# Reading side-chain changes in a minibinder against a serralysin-type domain

A leucine set in a loop among aspartates marked the site studied here, placing a hydrophobic side chain in acidic surroundings. The target was the peptidase M10 serralysin C-terminal domain-containing protein of Tistrella mobilis, or possibly one domain of it.

Target sequence: MIGGSDRITDFNRSQGDKIDLHDLANLDDQAFTFIGGNAYSNTAGEVRIAAAAHSLMVYADLDGDGRSDISIAVMGVSTLTASDFIF

Starting minibinder, 93 residues: SPRYADLFAGASPASAARLRRLIGFVPDLRRRGITSPSARRAYIDRNLDAMVRIVAGDRRGYLRYLIAARRALKEMGGTRAQWNAFLRRLKAQ

A model of the two together, with the target as the first chain:
Amino acid sequence: MIGGSDRITDFNRSQGDKIDLHDLANLDDQAFTFIGGNAYSNTAGEVRIAAAAHSLMVYADLDGDGRSDISIAVMGVSTLTASDFIF
Amino acid sequence: SPRYADLFAGASPASAARLRRLIGFVPDLRRRGITSPSARRAYIDRNLDAMVRIVAGDRRGYLRYLIAARRALKEMGGTRAQWNAFLRRLKAQ
Repeated sequence: MIGGSDRITDFNRSQGDKIDLHDLANLDDQAFTFIGGNAYSNTAGEVRIAAAAHSLMVYADLDGDGRSDISIAVMGVSTLTASDFIF
Repeated sequence: SPRYADLFAGASPASAARLRRLIGFVPDLRRRGITSPSARRAYIDRNLDAMVRIVAGDRRGYLRYLIAARRALKEMGGTRAQWNAFLRRLKAQ
């Protein structure tokens, strides 16, 4: 588990690394949905990615207001898929 | 508390102190003898802004404190509506 860091400097999928968001989802069983690079649809629990200059950004909209509640900079990869997360 | 031990790993002394303030609402609720669900929800409502200020007060530990707040709210019997209110107030900071 990523215990409070907003940066992951050495993400390595081949070593089984996962981005663990389950703690932020488990109050009242909120489901997370990975939406890739797509824009938020104002549905609670959407997780998206976007490229930045030196990292891949992971954003999450926990309450569905279309604004990110979580921002994590992930280094070491150019993209992520749903299987890279623990929801 | 072992429930929060992972969040202290690698934390600076200042971040650890802030974490202790944040999770301290749980034993405070217990010391006050607050047991019914409605009383627990009222306790959370009274302390929501204080929790928000603790999370908002140190950007370097933001995710760490957010996870701690989430776990603390769950442990105290918080509702999804209270968590959403917490997030709303946090984003207004």

That leucine was target L27. The binder's helix 3 lay against it and against target G4, S5, D23, L24, I70 and I72, while helix 4 ran from L27 toward the target's acidic cluster of D63, D65 and D69.

The structures and binding outcomes below were all predictions, with no experimental measurements behind them. A script chose each change, and each candidate was compared with the parent sequence, the best design up to that point. Only a change predicted to improve binding was carried forward.

## 1. A81E

With A81E on the binder, predicted affinity roughly matched that of the parent sequence. Neither alanine nor glutamate at this helix 4 position kept in contact with the target, so the new charge apparently had little to act on.

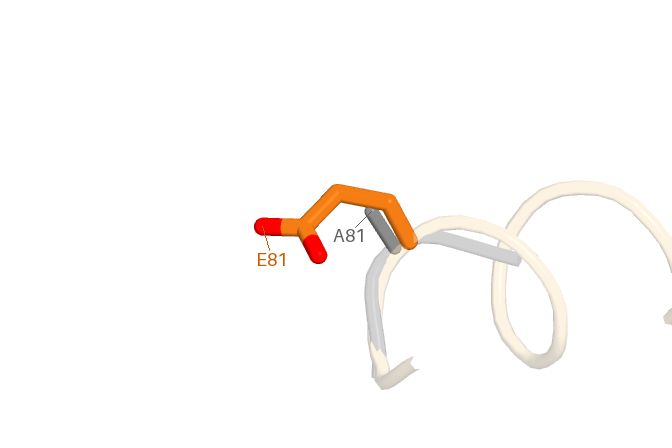
A81E, with the old side chain gray and the new one orange; target residues, blue in close-ups, were too distant to draw. Throughout, dashed lines are the polar contacts of just the one model drawn; the text counts only contacts that most of the models share.

## 2. N84F

The N84F variant was predicted to engage the target more strongly than the parent sequence did. The asparagine on helix 4 had rested against target D63, and phenylalanine did likewise. Since the partner was unchanged, the gain may have come from the ring covering more surface. N84F was carried forward.

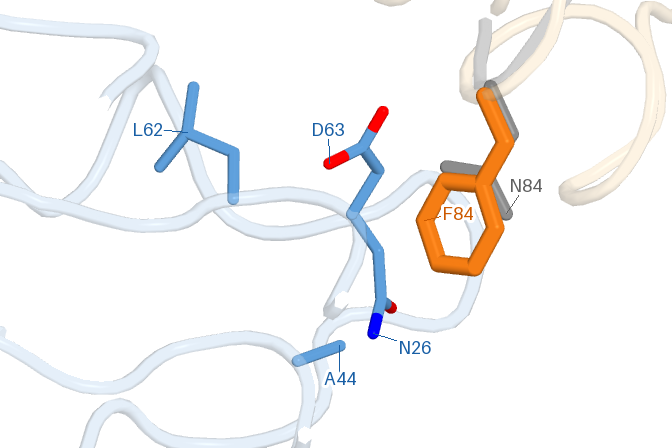
N84F with target N26, A44, L62 and D63.

## 3. K91D

In this binder, K91D sharply reduced predicted binding. The lysine on helix 4 had formed salt bridges with target D63, D65 and D69, and a backbone hydrogen bond to target R67. Aspartate held no lasting contact, and the binder shifted on the target. A short, negative side chain presumably replaced attraction to the acidic cluster with repulsion.

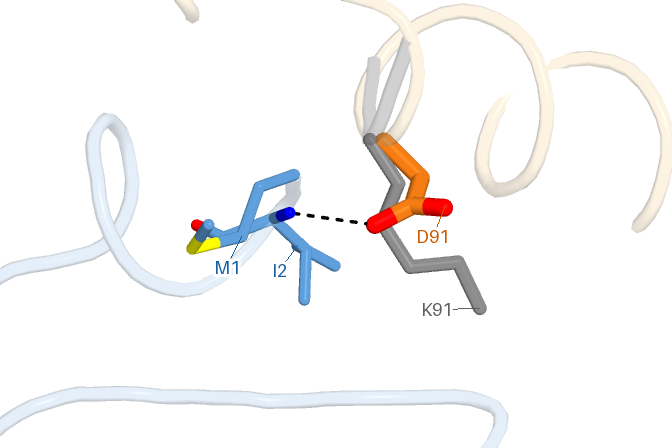
K91D, with the old binder laid onto the new pose and target M1 and I2 drawn.

## 4. L63D

The computed effect of L63D was that binding got much weaker. In the parent sequence, this helix 3 leucine lay against target I70. The aspartate instead met target G3, G4 and S5, hydrogen bonding to the S5 backbone, and binder I67 lost its contact with target L24. The new bond probably could not repay the lost hydrophobic packing and the cost of partly burying a charge.

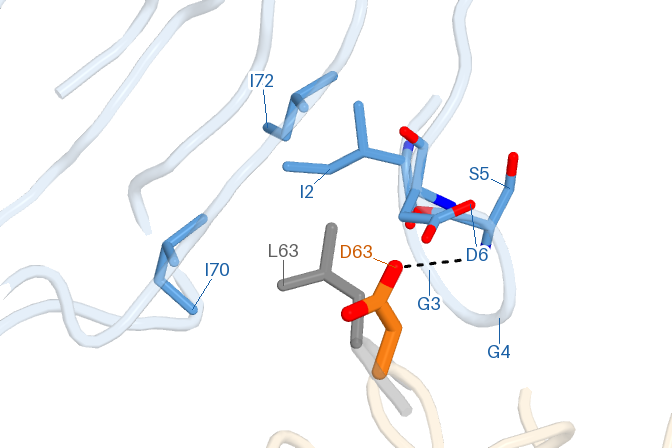
L63D with target G3, G4, S5, I70 and I72 among its neighbours.

## 5. L73F

Put simply, L73F was expected to leave the binder sticking about as before. The helix 3 leucine only grazed target L27, and phenylalanine made no stable contact, so the larger side chain added nothing evident to the interface.

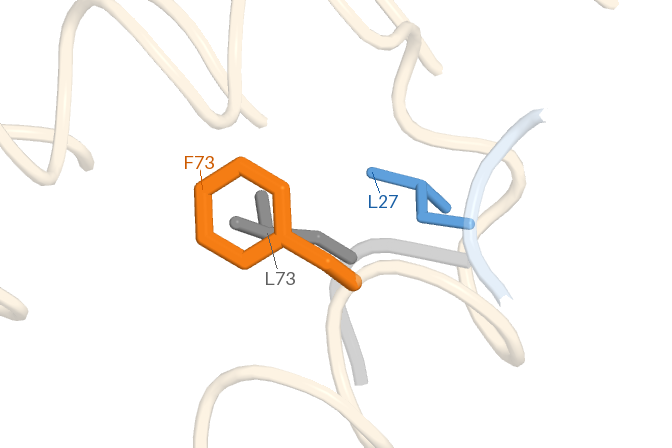
L73F beside target L27.

## 6. I67E

The predicted consequence of I67E was weakened binding. Isoleucine on helix 3 had fitted against target D23 and L24. Glutamate kept both neighbours but brought its negative charge close to D23, a likely source of repulsion. Binder R70 also lost its hydrogen bond to the target N26 backbone and its packing against L27, and gains at binder Y62 and L63 evidently did not compensate.

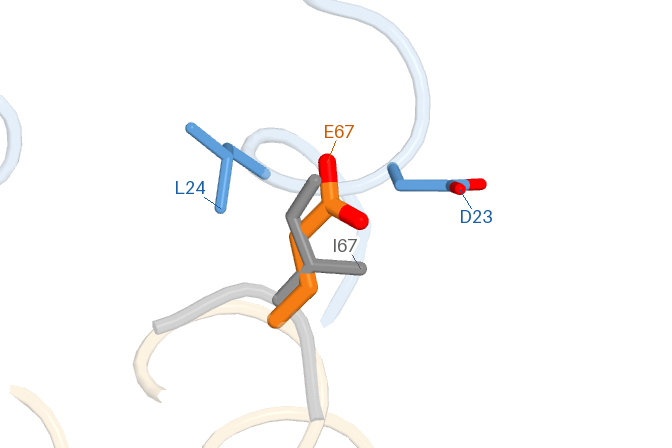
I67E with target D23 and L24.

## 7. L73K

With L73K on the binder, computed affinity fell far below that of the parent sequence. The variant could not be placed reliably on the target, so no contacts explained the loss. Because leucine had hardly reached target L27 and phenylalanine was tolerated, one possibility was that the binder's own fold needed a hydrophobic residue here.

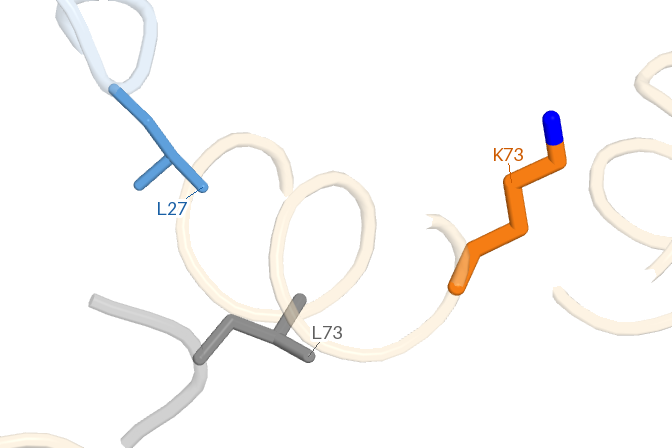
L73K laid onto the earlier design's pose, beside target L27.

## 8. R88V

The R88V variant was predicted to engage the target far less strongly than the parent sequence did. Arginine on helix 4 only brushed target D63 and D65, and valine brushed D63 alone. Such faint contacts did not account for so large a loss. Charges interact at a distance, however, so the arginine may have attracted the acidic cluster without a salt bridge.

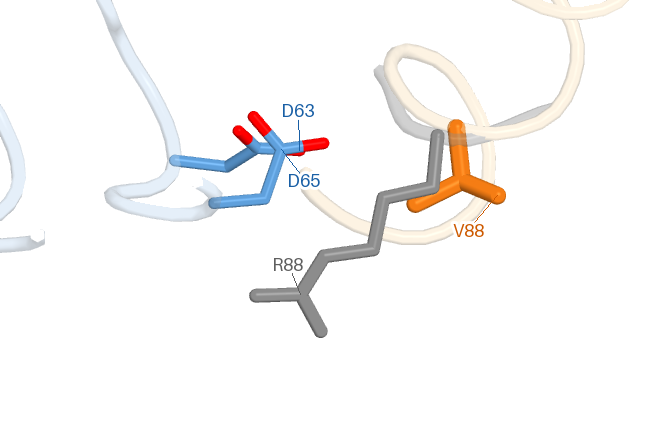
R88V with target D63 and D65.

## 9. R88E

In this binder, R88E greatly reduced modelled binding. Glutamate gave up the arginine's light contact with target D63 and D65 and found no steady partner. This also fitted an electrostatic reading, since a negative charge now stood in place of a positive one near those aspartates.

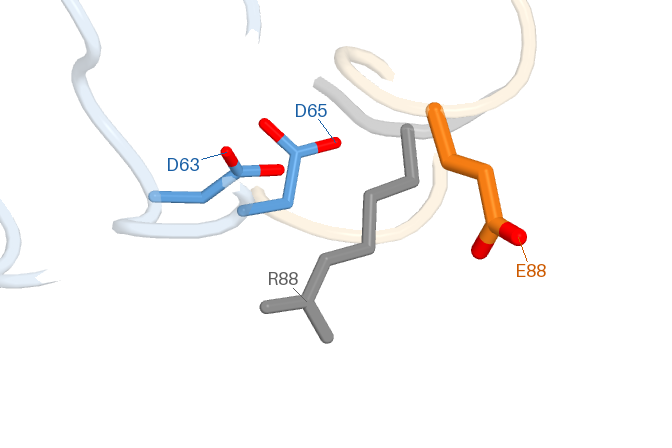
R88E with target D63 and D65.

## 10. G61A

The predicted effect of G61A was that binding got neither appreciably stronger nor weaker. This glycine in a binder loop had just skimmed target G4, and alanine made no persistent contact. The loop seemed to accommodate a methyl group at little cost.

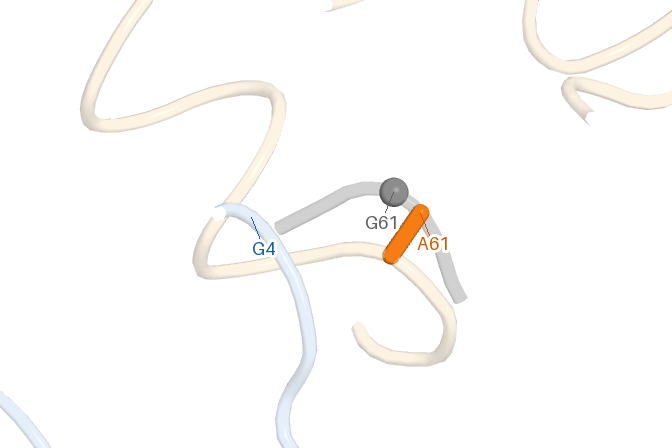
G61A beside target G4.

## 11. L87V

Put simply, L87V was expected to make the binder stick less tightly. Both side chains, on helix 4, sat against target L62, D63 and D69. Binder F84 gained contact with target A44, while binder K91 lost its backbone hydrogen bond to target R67. Valine, being shorter and less suited to a helix, may have filled the same space less well.

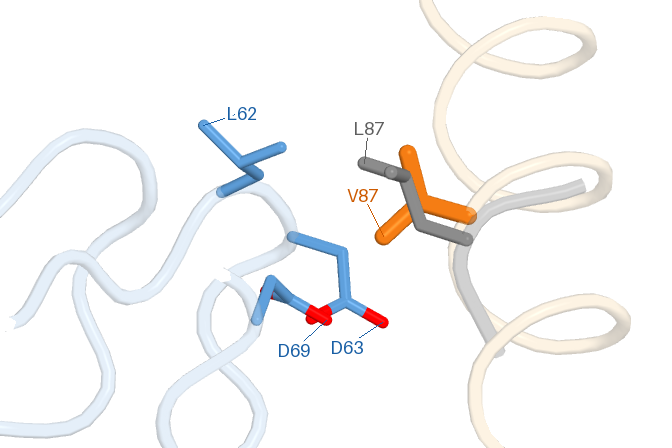
L87V with target L62, D63 and D69.

## 12. G78S

The modelled consequence of G78S was essentially preserved binding. Glycine and serine in this binder loop both lay at the fringe of target L27. Elsewhere, binder R70 lost contact with target D23 while binder R71 gained packing there, and these and other adjustments appeared to balance out.

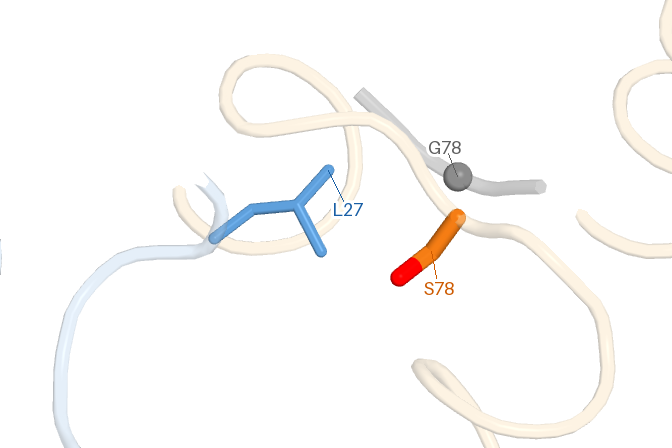
G78S beside target L27.

## 13. R88N

With R88N on the binder, predicted affinity decreased relative to the parent sequence. Asparagine traded the arginine's slight contact with target D63 and D65 for a hydrogen bond to target R67, while binder K91 lost its backbone bond to that residue. The new bond may have softened the loss compared with valine or glutamate. Still, each replacement removed the positive charge, and each fared worse than arginine.

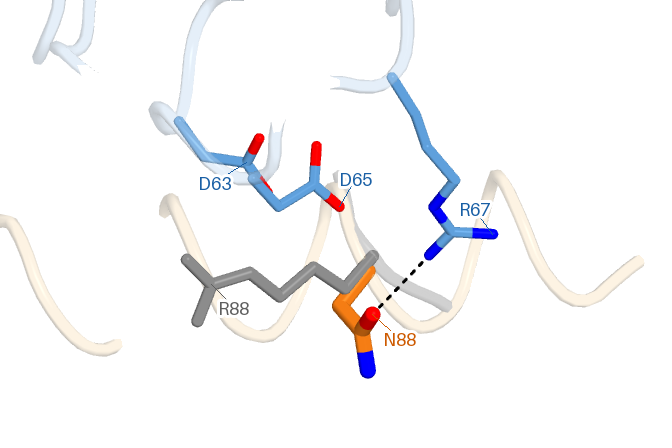
R88N with target D63, D65 and R67.

## 14. F84S

The F84S variant was computed to engage the target less strongly than the parent sequence did. Phenylalanine had pressed against target D63, which serine scarcely reached. Together with N84F, this suggested that a large, nonpolar side chain suited the position better than a small polar one.

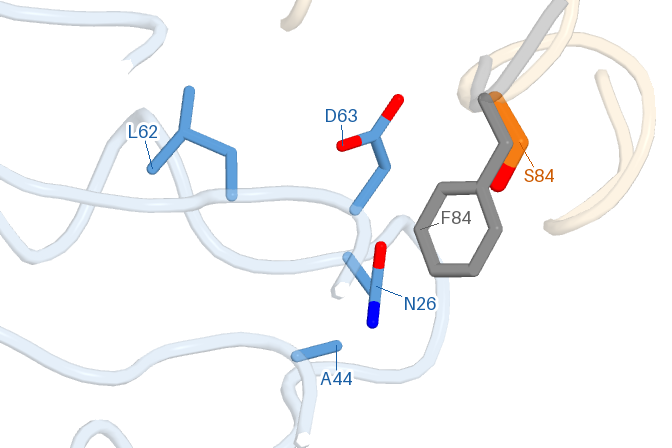
F84S with target N26, A44, L62 and D63.

## 15. R80L

In this binder, R80L did not appreciably alter predicted binding. Arginine on helix 4 had lain against target N26 and formed a salt bridge with target D28. Leucine kept only the N26 contact, and binder F84 now touched N26 too. The bridge may have been worth little, or the added packing may have offset its loss.

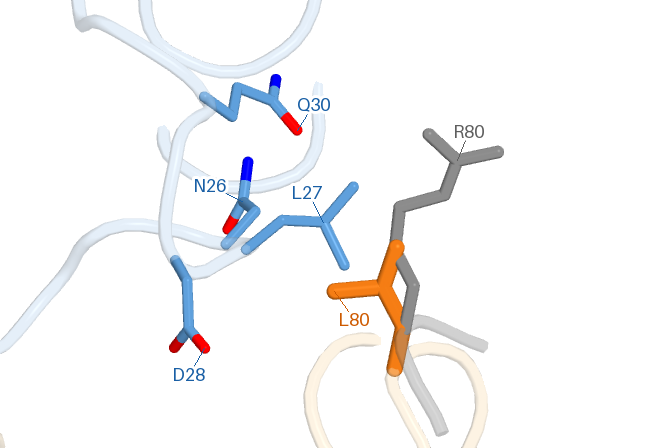
R80L with target N26, L27, D28 and Q30.

## 16. L63V

The predicted effect of L63V was that binding got stronger. Leucine had contacted target I70, whereas valine settled against the nearby strand residue I72. Binder K91 lost its backbone bond to target R67 and came near that residue's like charge, so the contacts did not fully explain the gain. Set beside L63D, the result suggested that a compact hydrophobic side chain fitted here. L63V was carried forward.

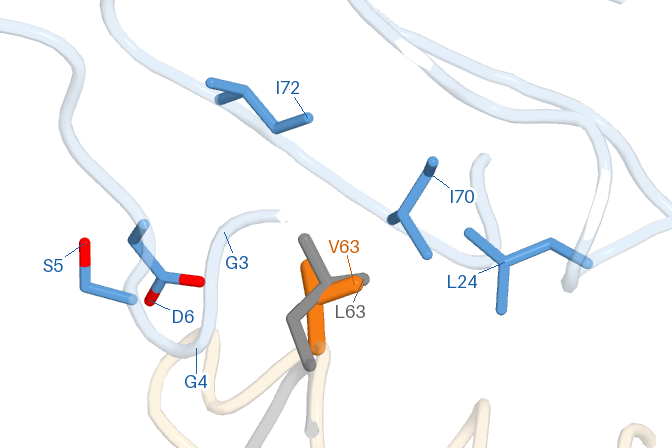
L63V with target G4, S5, L24, I70 and I72 among its neighbours.

## 17. R70E

Put simply, R70E was expected to make the binder stick less tightly. Arginine on helix 3 had hydrogen bonded to the backbone of target A25 and N26, leaned on L27 and formed a salt bridge with D29. Glutamate still bonded to that loop's backbone and touched target L24 and N26, but the bridge was gone. Reversing the charge beside an acidic loop probably outweighed the contacts that remained.

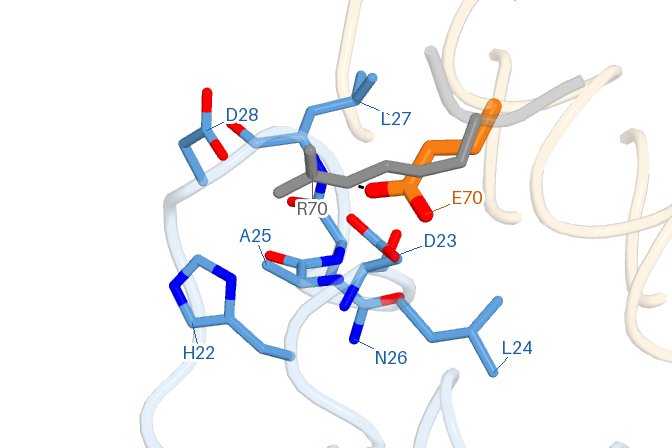
R70E with target residues H22 through D28.

## What the target favored

The best design was N84F+L63V, predicted to bind far better than the starting minibinder, with a confidently modelled interface.

Final sequence: SPRYADLFAGASPASAARLRRLIGFVPDLRRRGITSPSARRAYIDRNLDAMVRIVAGDRRGYVRYLIAARRALKEMGGTRAQWFAFLRRLKAQ

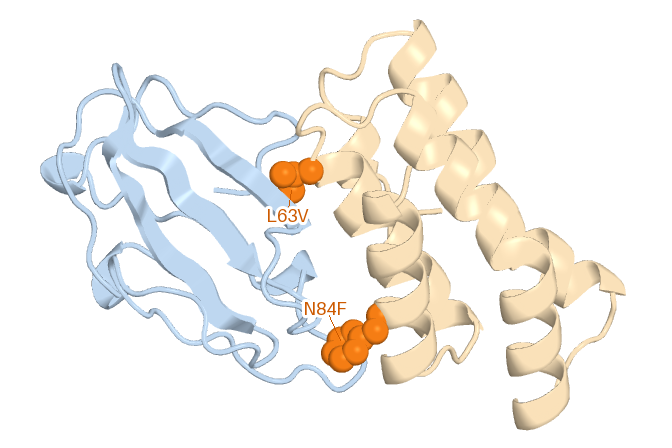
The final complex, with the target pale blue, the binder pale orange and the side chains of N84F+L63V as orange spheres.

The predictions favored hydrophobic packing flanked by positive charge. On the binder, they preferred a compact valine at 63 against target I72, isoleucine at 67 against target D23 and L24, an aromatic ring at 84 against target N26, A44 and D63, and leucine at 87 against target L62, D63 and D69. Binder L66 and W83 also supplied packing, and binder R71 and K74 formed salt bridges, but none of these was varied.

Positive charge was favored at binder K91, facing the target's acidic cluster, at nearby R88 despite its faint contacts, and at R70, facing target D29. The predictions argued against acidic residues at binder positions 63, 67, 70, 88 and 91, against shrinking 84 or 87, and against lysine in place of a hydrophobic residue at 73. Binder positions 61, 78, 80 and 81 tolerated the changes tried, with no predicted gain.